The target is a bacterial DUF3794 domain-containing protein.

Target sequence: MKCEPKTPKEILGAEKVIFAFGSWPCFHDAEVISFSAERELPVRKGATTARLAVHVREYETVGEGTVDYDIKETKSVLIRFLFTGACDFEISDFNLQNVIDSIEISQVDADEPANLKVDIEPIWGFGGSLRCEVIEIESVEVLPIECV

Starting minibinder sequence: SKLRRQRRQAEWLVRILLRELRRAVANKDYDQEPMLAYMRWLRRQARELLEDLRDALEDPEVSGDEKGDVRQNIVMVQVFLAALAPLIEAVEAQ

This is the structural model for those sequences.
Amino acid sequence: MKCEPKTPKEILGAEKVIFAFGSWPCFHDAEVISFSAERELPVRKGATTARLAVHVREYETVGEGTVDYDIKETKSVLIRFLFTGACDFEISDFNLQNVIDSIEISQVDADEPANLKVDIEPIWGFGGSLRCEVIEIESVEVLPIECV
Amino acid sequence: SKLRRQRRQAEWLVRILLRELRRAVANKDYDQEPMLAYMRWLRRQARELLEDLRDALEDPEVSGDEKGDVRQNIVMVQVFLAALAPLIEAVEAQ
């Protein structure tokens, strides 16, 4: 059993995600929909921002222990992260399928303002890491789920 | 670890993805050419994973207990590939 996810005090707007799920999700089996990075102009005054859109679904088992065993989707949520003051990108493998095992946020002991580290552990495709000054939930969009 | 990641890959294919593909094909909820491109890509990925898992069975650095887990993962990938084939055929026939 994995460790219980810690409520991320480092993320501004985390309550938007908590409202959608009841608690902070573990992001296991989440799908990466998009990743982007931009450098503002003029370069001497601008900062680099990055965005990550992650589709998080929840399931429950139905008919456990029977021949009619199935998994039913109960939540479908698109979460958009905004990383401000971003640097030290190590990002790879964006592909036709991007499934992650986890998103881990930690504080690093650094001499620079970008003292948050984001680690994205892949299962399939997209993964990597970056550092940033601020992590914010830009939006949370609850999506329709299929009635079965 | 590499074996842990491969277990997660195999589990996701069978427990999540196969179910989604079956539903999409059954409901004809797809565009033919993108779906074929995606499913054929998935087939290649699953075949590559299967080859890697078979290599792990012959790796002396992998313990006997670990090889038991590898064999279970091989079965999952084989189940996925066997189930994917008729889905591809159904989409091709559209």
């Amino acid at each position: 059993m994995k460790c219980e996810p810690k409520t991320p005090k480092e993320i501004l707007g985390a309550e938007k995600v908590i409202f959608a799920f009841g608690s902070w999700p573990c992001f296991h089996d989440a799908e990466v929909i998009s990743f982007s990075a931009e450098r503002e102009l003029p370069v001497r005054k601008g900062a680099t921002t990055a965005r990550l859109a992650v589709h998080v679904r929840e399931y429950e088992t139905v008919g456990e222990g029977t021949v009619d065993y199935d998994i039913k989707e109960t939540k479908s949520v698109l979460i958009r992260f905004l990383f401000t003051g971003a640097c030290d990108f190590e990002i790879s493998d964006f592909n036709l399928q991007n499934v992650i095992d986890s998103i881990e946020i930690s504080q690093v002991d650094a001499d620079e303002p970008a003292n948050l580290k984001v680690d994205i552990e892949p299962i399939w495709g997209f993964g990597g890491s970056l550092r940033c000054e601020v992590i914010e939930i830009e939006s949370v969009e609850v999506l329709p789920i299929e009635c079965v | 670890s590499k074996l842990r990641r491969q277990r997660r890959q195999a589990e996701w294919l069978v427990r999540i993805l196969l179910r989604e593909l079956r539903r999409a094909v059954a409901n004809k909820d797809y565009d033919q050419e993108p779906m074929l491109a995606y499913m054929r890509w998935l087939r290649r990925q699953a075949r590559e994973l299967l080859e890697d898992l078979r290599d792990a069975l012959e790796d002396p650095e992998v313990s006997g207990d670990e090889k038991g887990d590898v064999r279970q993962n091989i079965v999952m990938v084989q189940v996925f590939l066997a189930a994917l084939a008729p889905l591809i055929e159904a989409v091709e026939a559209q």

All structures and binding effects described here are computed, not measured.

## Gln9→Thr

Problem: Gln9, in the binder's first helix, lies against target Ile123 and Trp124 and hydrogen-bonds to the Ile123 backbone. Is Gln9→Thr predicted to hurt binding?

Solution: Yes, severely, and no reliable bound arrangement emerges. Threonine is probably too short to reach that backbone. The starting design remains the reference, the best so far.

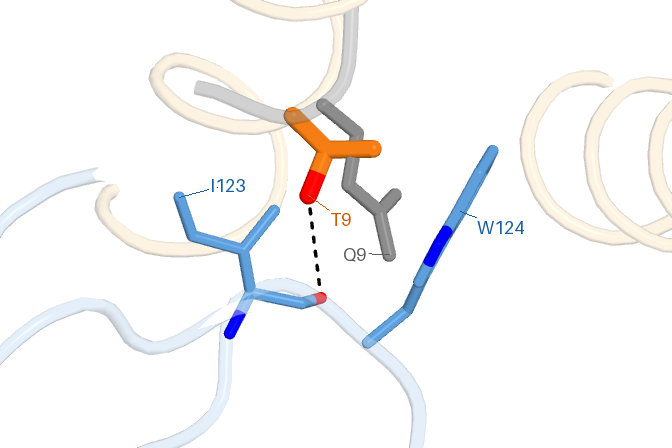
Gln9→Thr beside target Ile123 and Trp124, with the old side chain gray, the new one orange and target residues blue. In every panel, a dashed line is a polar contact in that particular model; only those that persist from model to model count as bonds in the text.

## Arg5→Phe

Problem: Binder Arg5, in the first helix, touches target Pro122 and hydrogen-bonds to the Ile123 backbone. Does Arg5→Phe raise, lower or preserve predicted binding?

Solution: It preserves it. Phenylalanine rests against Ile123, and this nonpolar contact may offset what is lost. The reference stays.

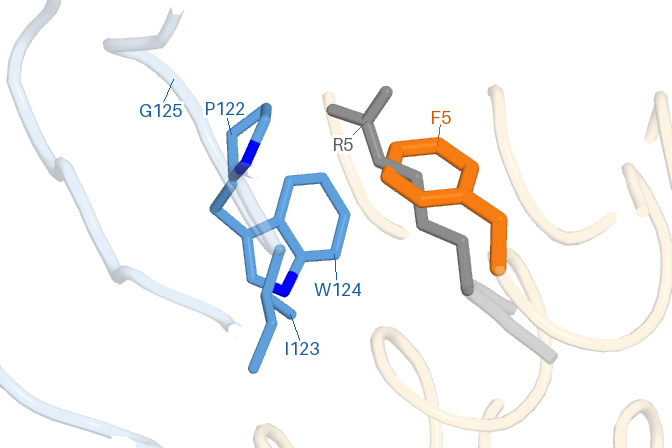
Arg5→Phe near target Pro122, Ile123, Trp124 and Gly125.

## Trp41→Tyr

Problem: Trp41, in the binder's second helix, covers the target loop residues Asn95, Leu96 and Gln97. How would Trp41→Tyr change modelled engagement?

Solution: It strengthens it, and this mutant becomes the reference. Tyrosine keeps Asn95 and Leu96 but leaves Gln97, which now touches binder Leu42 and hydrogen-bonds to binder Trp12 instead of Tyr38. Trp12 also reaches target Glu31. The smaller ring may let its neighbors settle differently.

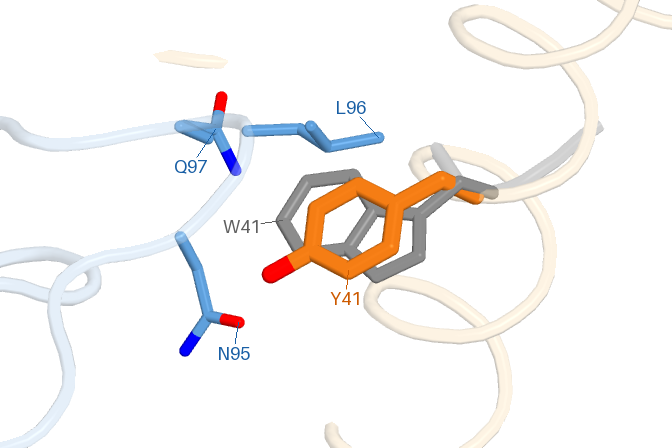
Trp41→Tyr beside target Asn95, Leu96 and Gln97.

## Arg8→His/Leu42→Met

Problem: Binder Arg8, in the first helix, touches target His28 and Ile123 and forms a salt bridge with Asp101. Leu42, in the second, touches target Gln97. Does Arg8→His/Leu42→Met push predicted affinity up or down?

Solution: Up, and both mutations are carried forward. His8 keeps His28 and Ile123 without the salt bridge, while Met42 stays on Gln97. Binder Tyr38 regains its hydrogen bond to Gln97 as Trp12 gives up its own. Compact histidine or flexible methionine may fit better, but neither can be credited alone.

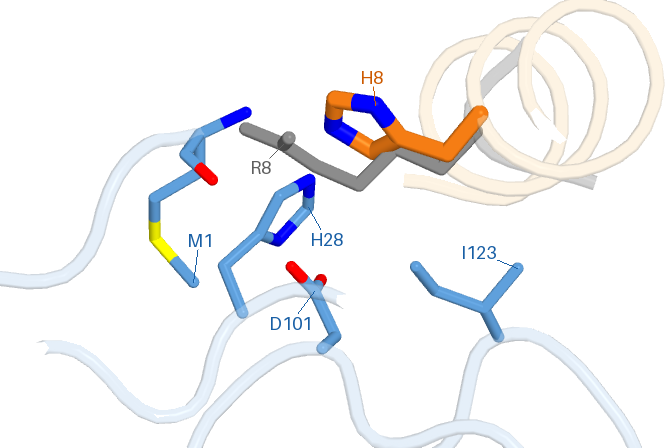
Arg8→His among target Met1, His28, Asp101 and Ile123.

## Gln9→Met/Tyr38→Asn

Problem: Binder Gln9 hydrogen-bonds to the backbone of target Ile123, and Tyr38, in the second helix, touches target Leu96 and hydrogen-bonds to Gln97. If the reference acquires Gln9→Met/Tyr38→Asn, which way is binding expected to move?

Solution: Far downward, so the reference stays. Met9 still lies on Ile123 and Trp124 but has no amide to bond with the Ile123 backbone. The shorter Asn38 only grazes its loop, and binder Arg4 loses its salt bridge to target Asp101. Either mutation could be responsible.

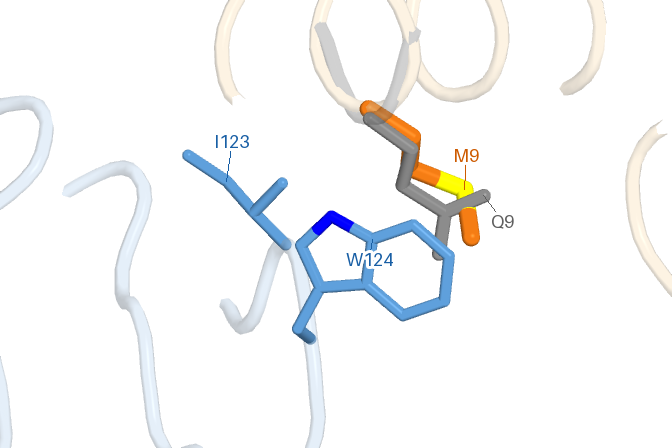
Gln9→Met beside target Ile123 and Trp124.

## Gln45→His

Problem: Gln45, in the binder's second helix, rests against target Trp124. Would Gln45→His harm predicted binding?

Solution: Yes, it suffers, and the mutation is dropped. Histidine still touches Trp124, and binder His8 even gains hydrogen bonds to target His28, Asp29 and Asp101. The contacts do not explain the loss, though glutamine's shape may suit this spot better.

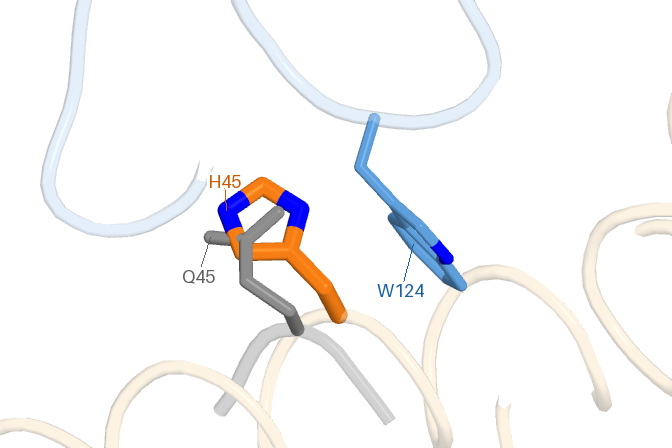
Gln45→His next to target Trp124.

## His8→Asn/Ile16→Asp

Problem: In the binder's first helix, His8 touches target His28 and Ile123, and Ile16 touches target Tyr59. Is His8→Asn/Ile16→Asp predicted to raise, lower or preserve binding?

Solution: It lowers it, and the reference stands. Asn8 keeps only Ile123, while Asp16 trades a nonpolar contact for a negative charge near target Asp29. Lost packing and repulsion are both plausible causes.

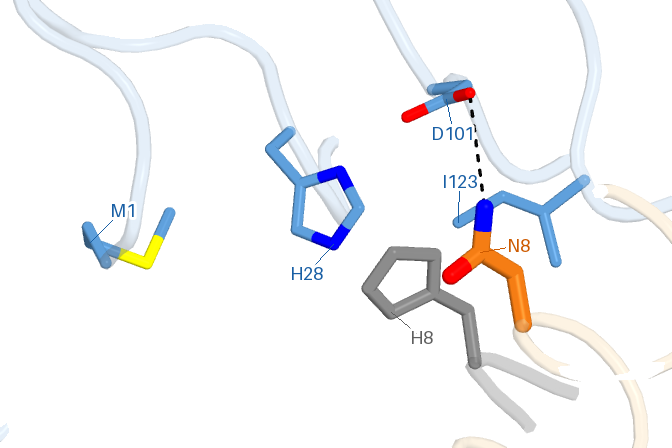
His8→Asn among target Met1, His28, Asp101 and Ile123.

## Arg4→Met

Problem: Arg4, near the start of the binder's first helix, forms a salt bridge with target Asp101. What would Arg4→Met do to modelled engagement?

Solution: It leaves it about the same, so the reference stays. Methionine finds no lasting partner, while binder Arg5 gains a hydrogen bond to the backbone of target Pro122. The salt bridge seems dispensable, perhaps because water competes for it.

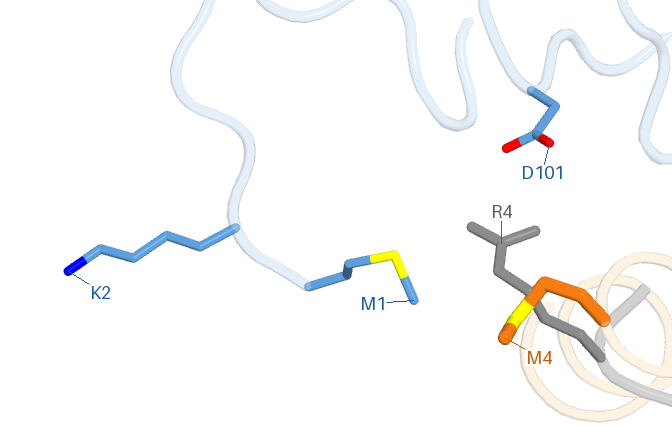
Arg4→Met near target Met1, Lys2 and Asp101.

## Arg7→Asn/Glu20→Asp

Problem: In the binder's first helix, Arg7 has no stable target contact and Glu20 forms a salt bridge with target Arg57. Does Arg7→Asn/Glu20→Asp send predicted affinity up or down?

Solution: Neither direction, it seems, and the reference is unchanged. Asn7 also lacks a partner. Asp20 lies near the like-charged target Glu31 but keeps the bridge to Arg57, so either acid appears to serve.

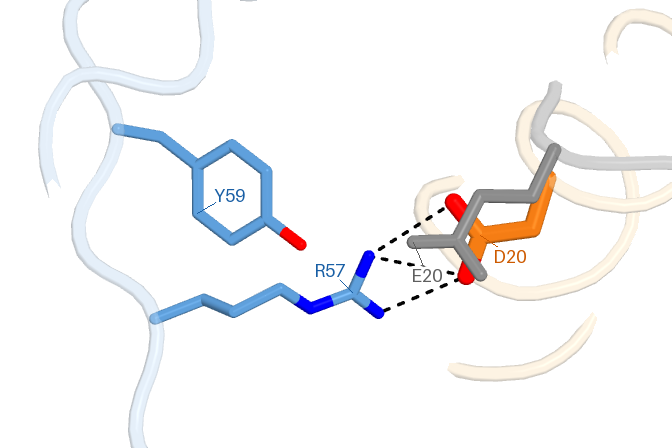
Glu20→Asp near target Arg57 and Tyr59.

## Arg5→Val/Gln45→Leu

Problem: In the reference, binder Arg5 only brushes target Pro122 and Ile123, while Gln45 rests on target Trp124. With Arg5→Val/Gln45→Leu, where is binding expected to go?

Solution: Downward, and neither mutation is kept. Val5 touches Ile123 and Leu45 touches Trp124, so lost contact is not the explanation. Position 45 is the likelier cause, since histidine there also hurt while position 5 tolerated phenylalanine.

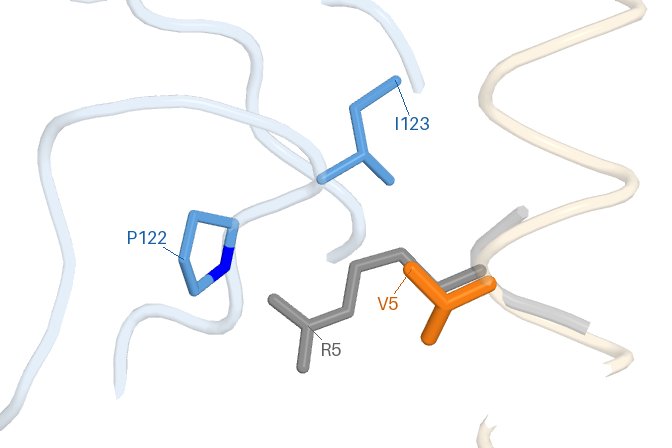
Arg5→Val beside target Pro122 and Ile123.

## Asn27→Leu

Problem: Asn27, late in the binder's first helix, makes no lasting contact with the target. Is Asn27→Leu predicted to hurt binding?

Solution: Yes, so the reference stays. Leucine makes no lasting contact either, which leaves the loss unexplained by the interface. Asparagine often helps terminate a helix, so the binder's own shape may be involved.

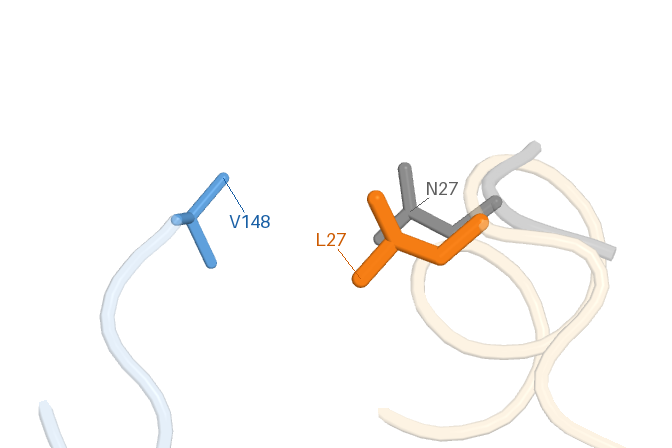
Asn27→Leu shown with target Val148.

## Trp12→Arg

Problem: Trp12, midway along the binder's first helix, nestles among target Asp29, Gln97, Val99 and Trp124. Does Trp12→Arg raise, lower or preserve computed binding?

Solution: It lowers it greatly, and the reference stands. Arginine forms salt bridges with target Asp29 and Glu31, hydrogen-bonds to the Asp29 backbone and still touches Val99 and Trp124. These charge pairs apparently cannot replace a broad aromatic ring, and partly burying a charge is probably costly.

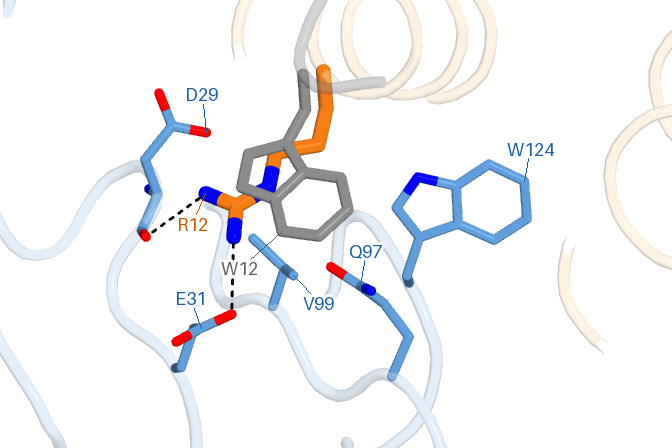
Trp12→Arg among target Asp29, Glu31, Gln97, Val99 and Trp124.

## Tyr41→Trp

Problem: Binder Tyr41 lies on target Asn95 and Leu96. How would Tyr41→Trp, which restores the starting residue, change modelled engagement?

Solution: It leaves it essentially unchanged, so tyrosine stays. Tryptophan reaches Gln97 again, and binder Glu20 gains a hydrogen bond to target Tyr59. Tyrosine's earlier advantage may depend on its surroundings, which now include His8 and Met42.

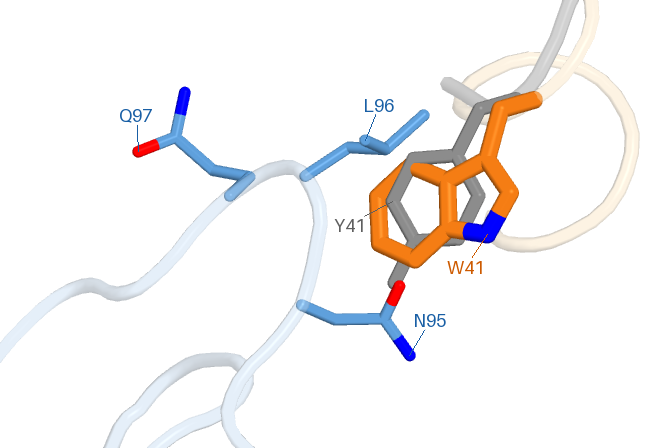
Tyr41→Trp beside target Asn95, Leu96 and Gln97.

## Arg4→Leu/Gln45→Leu

Problem: Binder Arg4 pairs with target Asp101, and Gln45 touches target Trp124. Does Arg4→Leu/Gln45→Leu move predicted affinity up or down?

Solution: Down, and the reference stays. Leu4 has no stable partner, while Leu45 remains on Trp124. Losing the salt bridge was harmless with methionine, and every mutant replacing Gln45 has fared worse, so suspicion again falls on position 45.

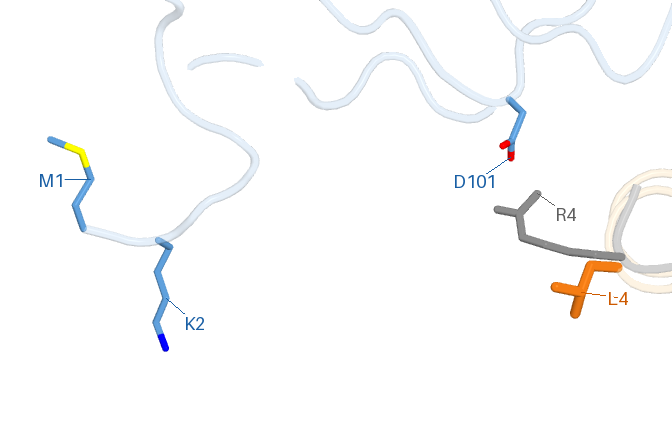
Arg4→Leu near target Met1, Lys2 and Asp101.

## Gln9→Met/Arg15→His

Problem: In the binder's first helix, Gln9 hydrogen-bonds to the backbone of target Ile123, and Arg15 has no lasting partner. Should the reference acquire Gln9→Met/Arg15→His, which way would predicted binding move?

Solution: Steeply downward, so neither is kept. Met9 retains its packing but not that hydrogen bond, His15 finds no partner, and binder Ile16 leaves target Tyr59. All the mutants replacing Gln9 lose heavily, which points to its amide, although His15 may contribute here.

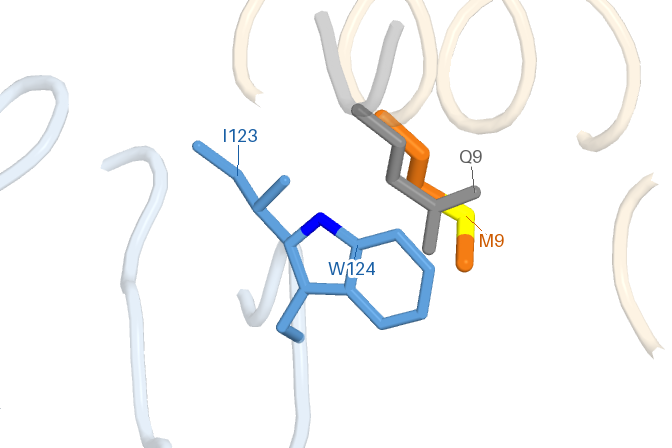
Gln9→Met against target Ile123 and Trp124.

## Arg19→His

Problem: Arg19, in the binder's first helix, forms a salt bridge with target Asp70 and hydrogen-bonds to the Ile71 backbone. Would Arg19→His hurt predicted binding?

Solution: No, it helps, and this mutant becomes the reference. Histidine gives up both interactions and rests against target Tyr69. Binder Arg15 now hydrogen-bonds to Tyr69 and forms a salt bridge with target Glu64. The compact ring may let this target loop settle against the helix.

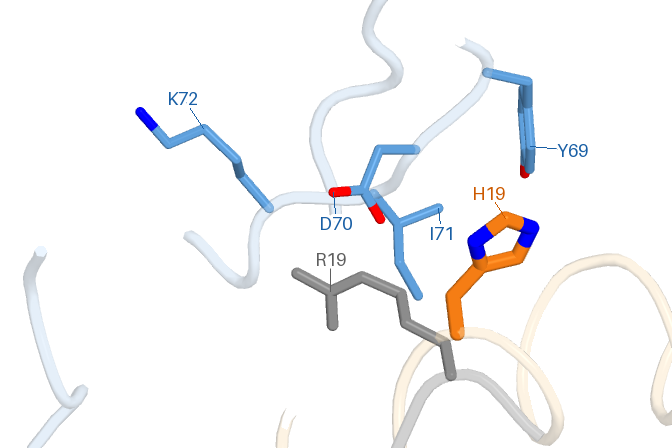
Arg19→His near target Tyr69, Asp70, Ile71 and Lys72.

## What this target wants

The best design carries Arg8→His/Arg19→His/Trp41→Tyr/Leu42→Met. It is predicted to bind far better than the starting design, with a confidently modelled interface.

Final sequence: SKLRRQRHQAEWLVRILLHELRRAVANKDYDQEPMLAYMRYMRRQARELLEDLRDALEDPEVSGDEKGDVRQNIVMVQVFLAALAPLIEAVEAQ

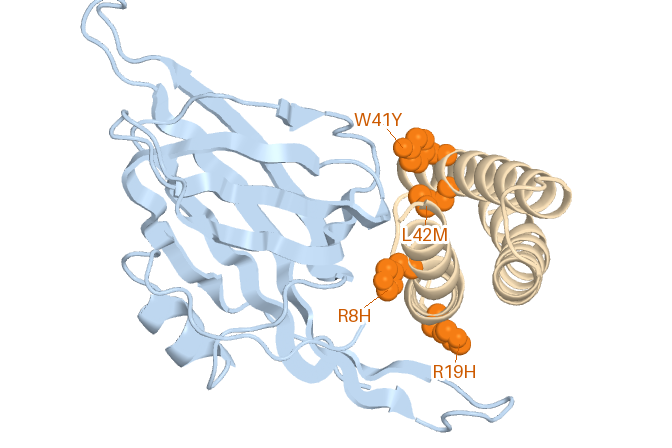
The final complex, with the target pale blue, the binder pale orange and the side chains that differ from the start as orange spheres.

The predictions favor a binder that surrounds target Trp124 and grips the backbone beside it. Binder Gln9 supplies an amide for the Ile123 backbone, and Trp12 lays a large aromatic ring across target Asp29, Gln97, Val99 and Trp124. Leu13, Met42, Gln45 and Leu49 complete the surround, with glutamine preferred at 45 even though histidine and leucine make the same contact.

Around this core, the models favor binder Tyr38 against target Gln97, either tyrosine or tryptophan at 41 over Asn95 and Leu96, and His8 against His28 and Ile123, though the evidence for 8, 38 and 42 comes from paired mutations. Further along, binder His19 and Arg15 hold target Tyr69, nonpolar Ile16 meets Tyr59 and Ile71, an acid at 20 pairs with Arg57, and Arg23 pairs with Asp70. Binder positions 4, 5 and 7 appear more forgiving.

The predictions argue against replacing binder Gln9, Trp12 or Gln45, putting leucine at 27, and probably placing an acid at 16 near target Asp29. Extra salt bridges and hydrogen bonds do not by themselves improve predicted binding, and they do not make up for losing the ring of Trp12.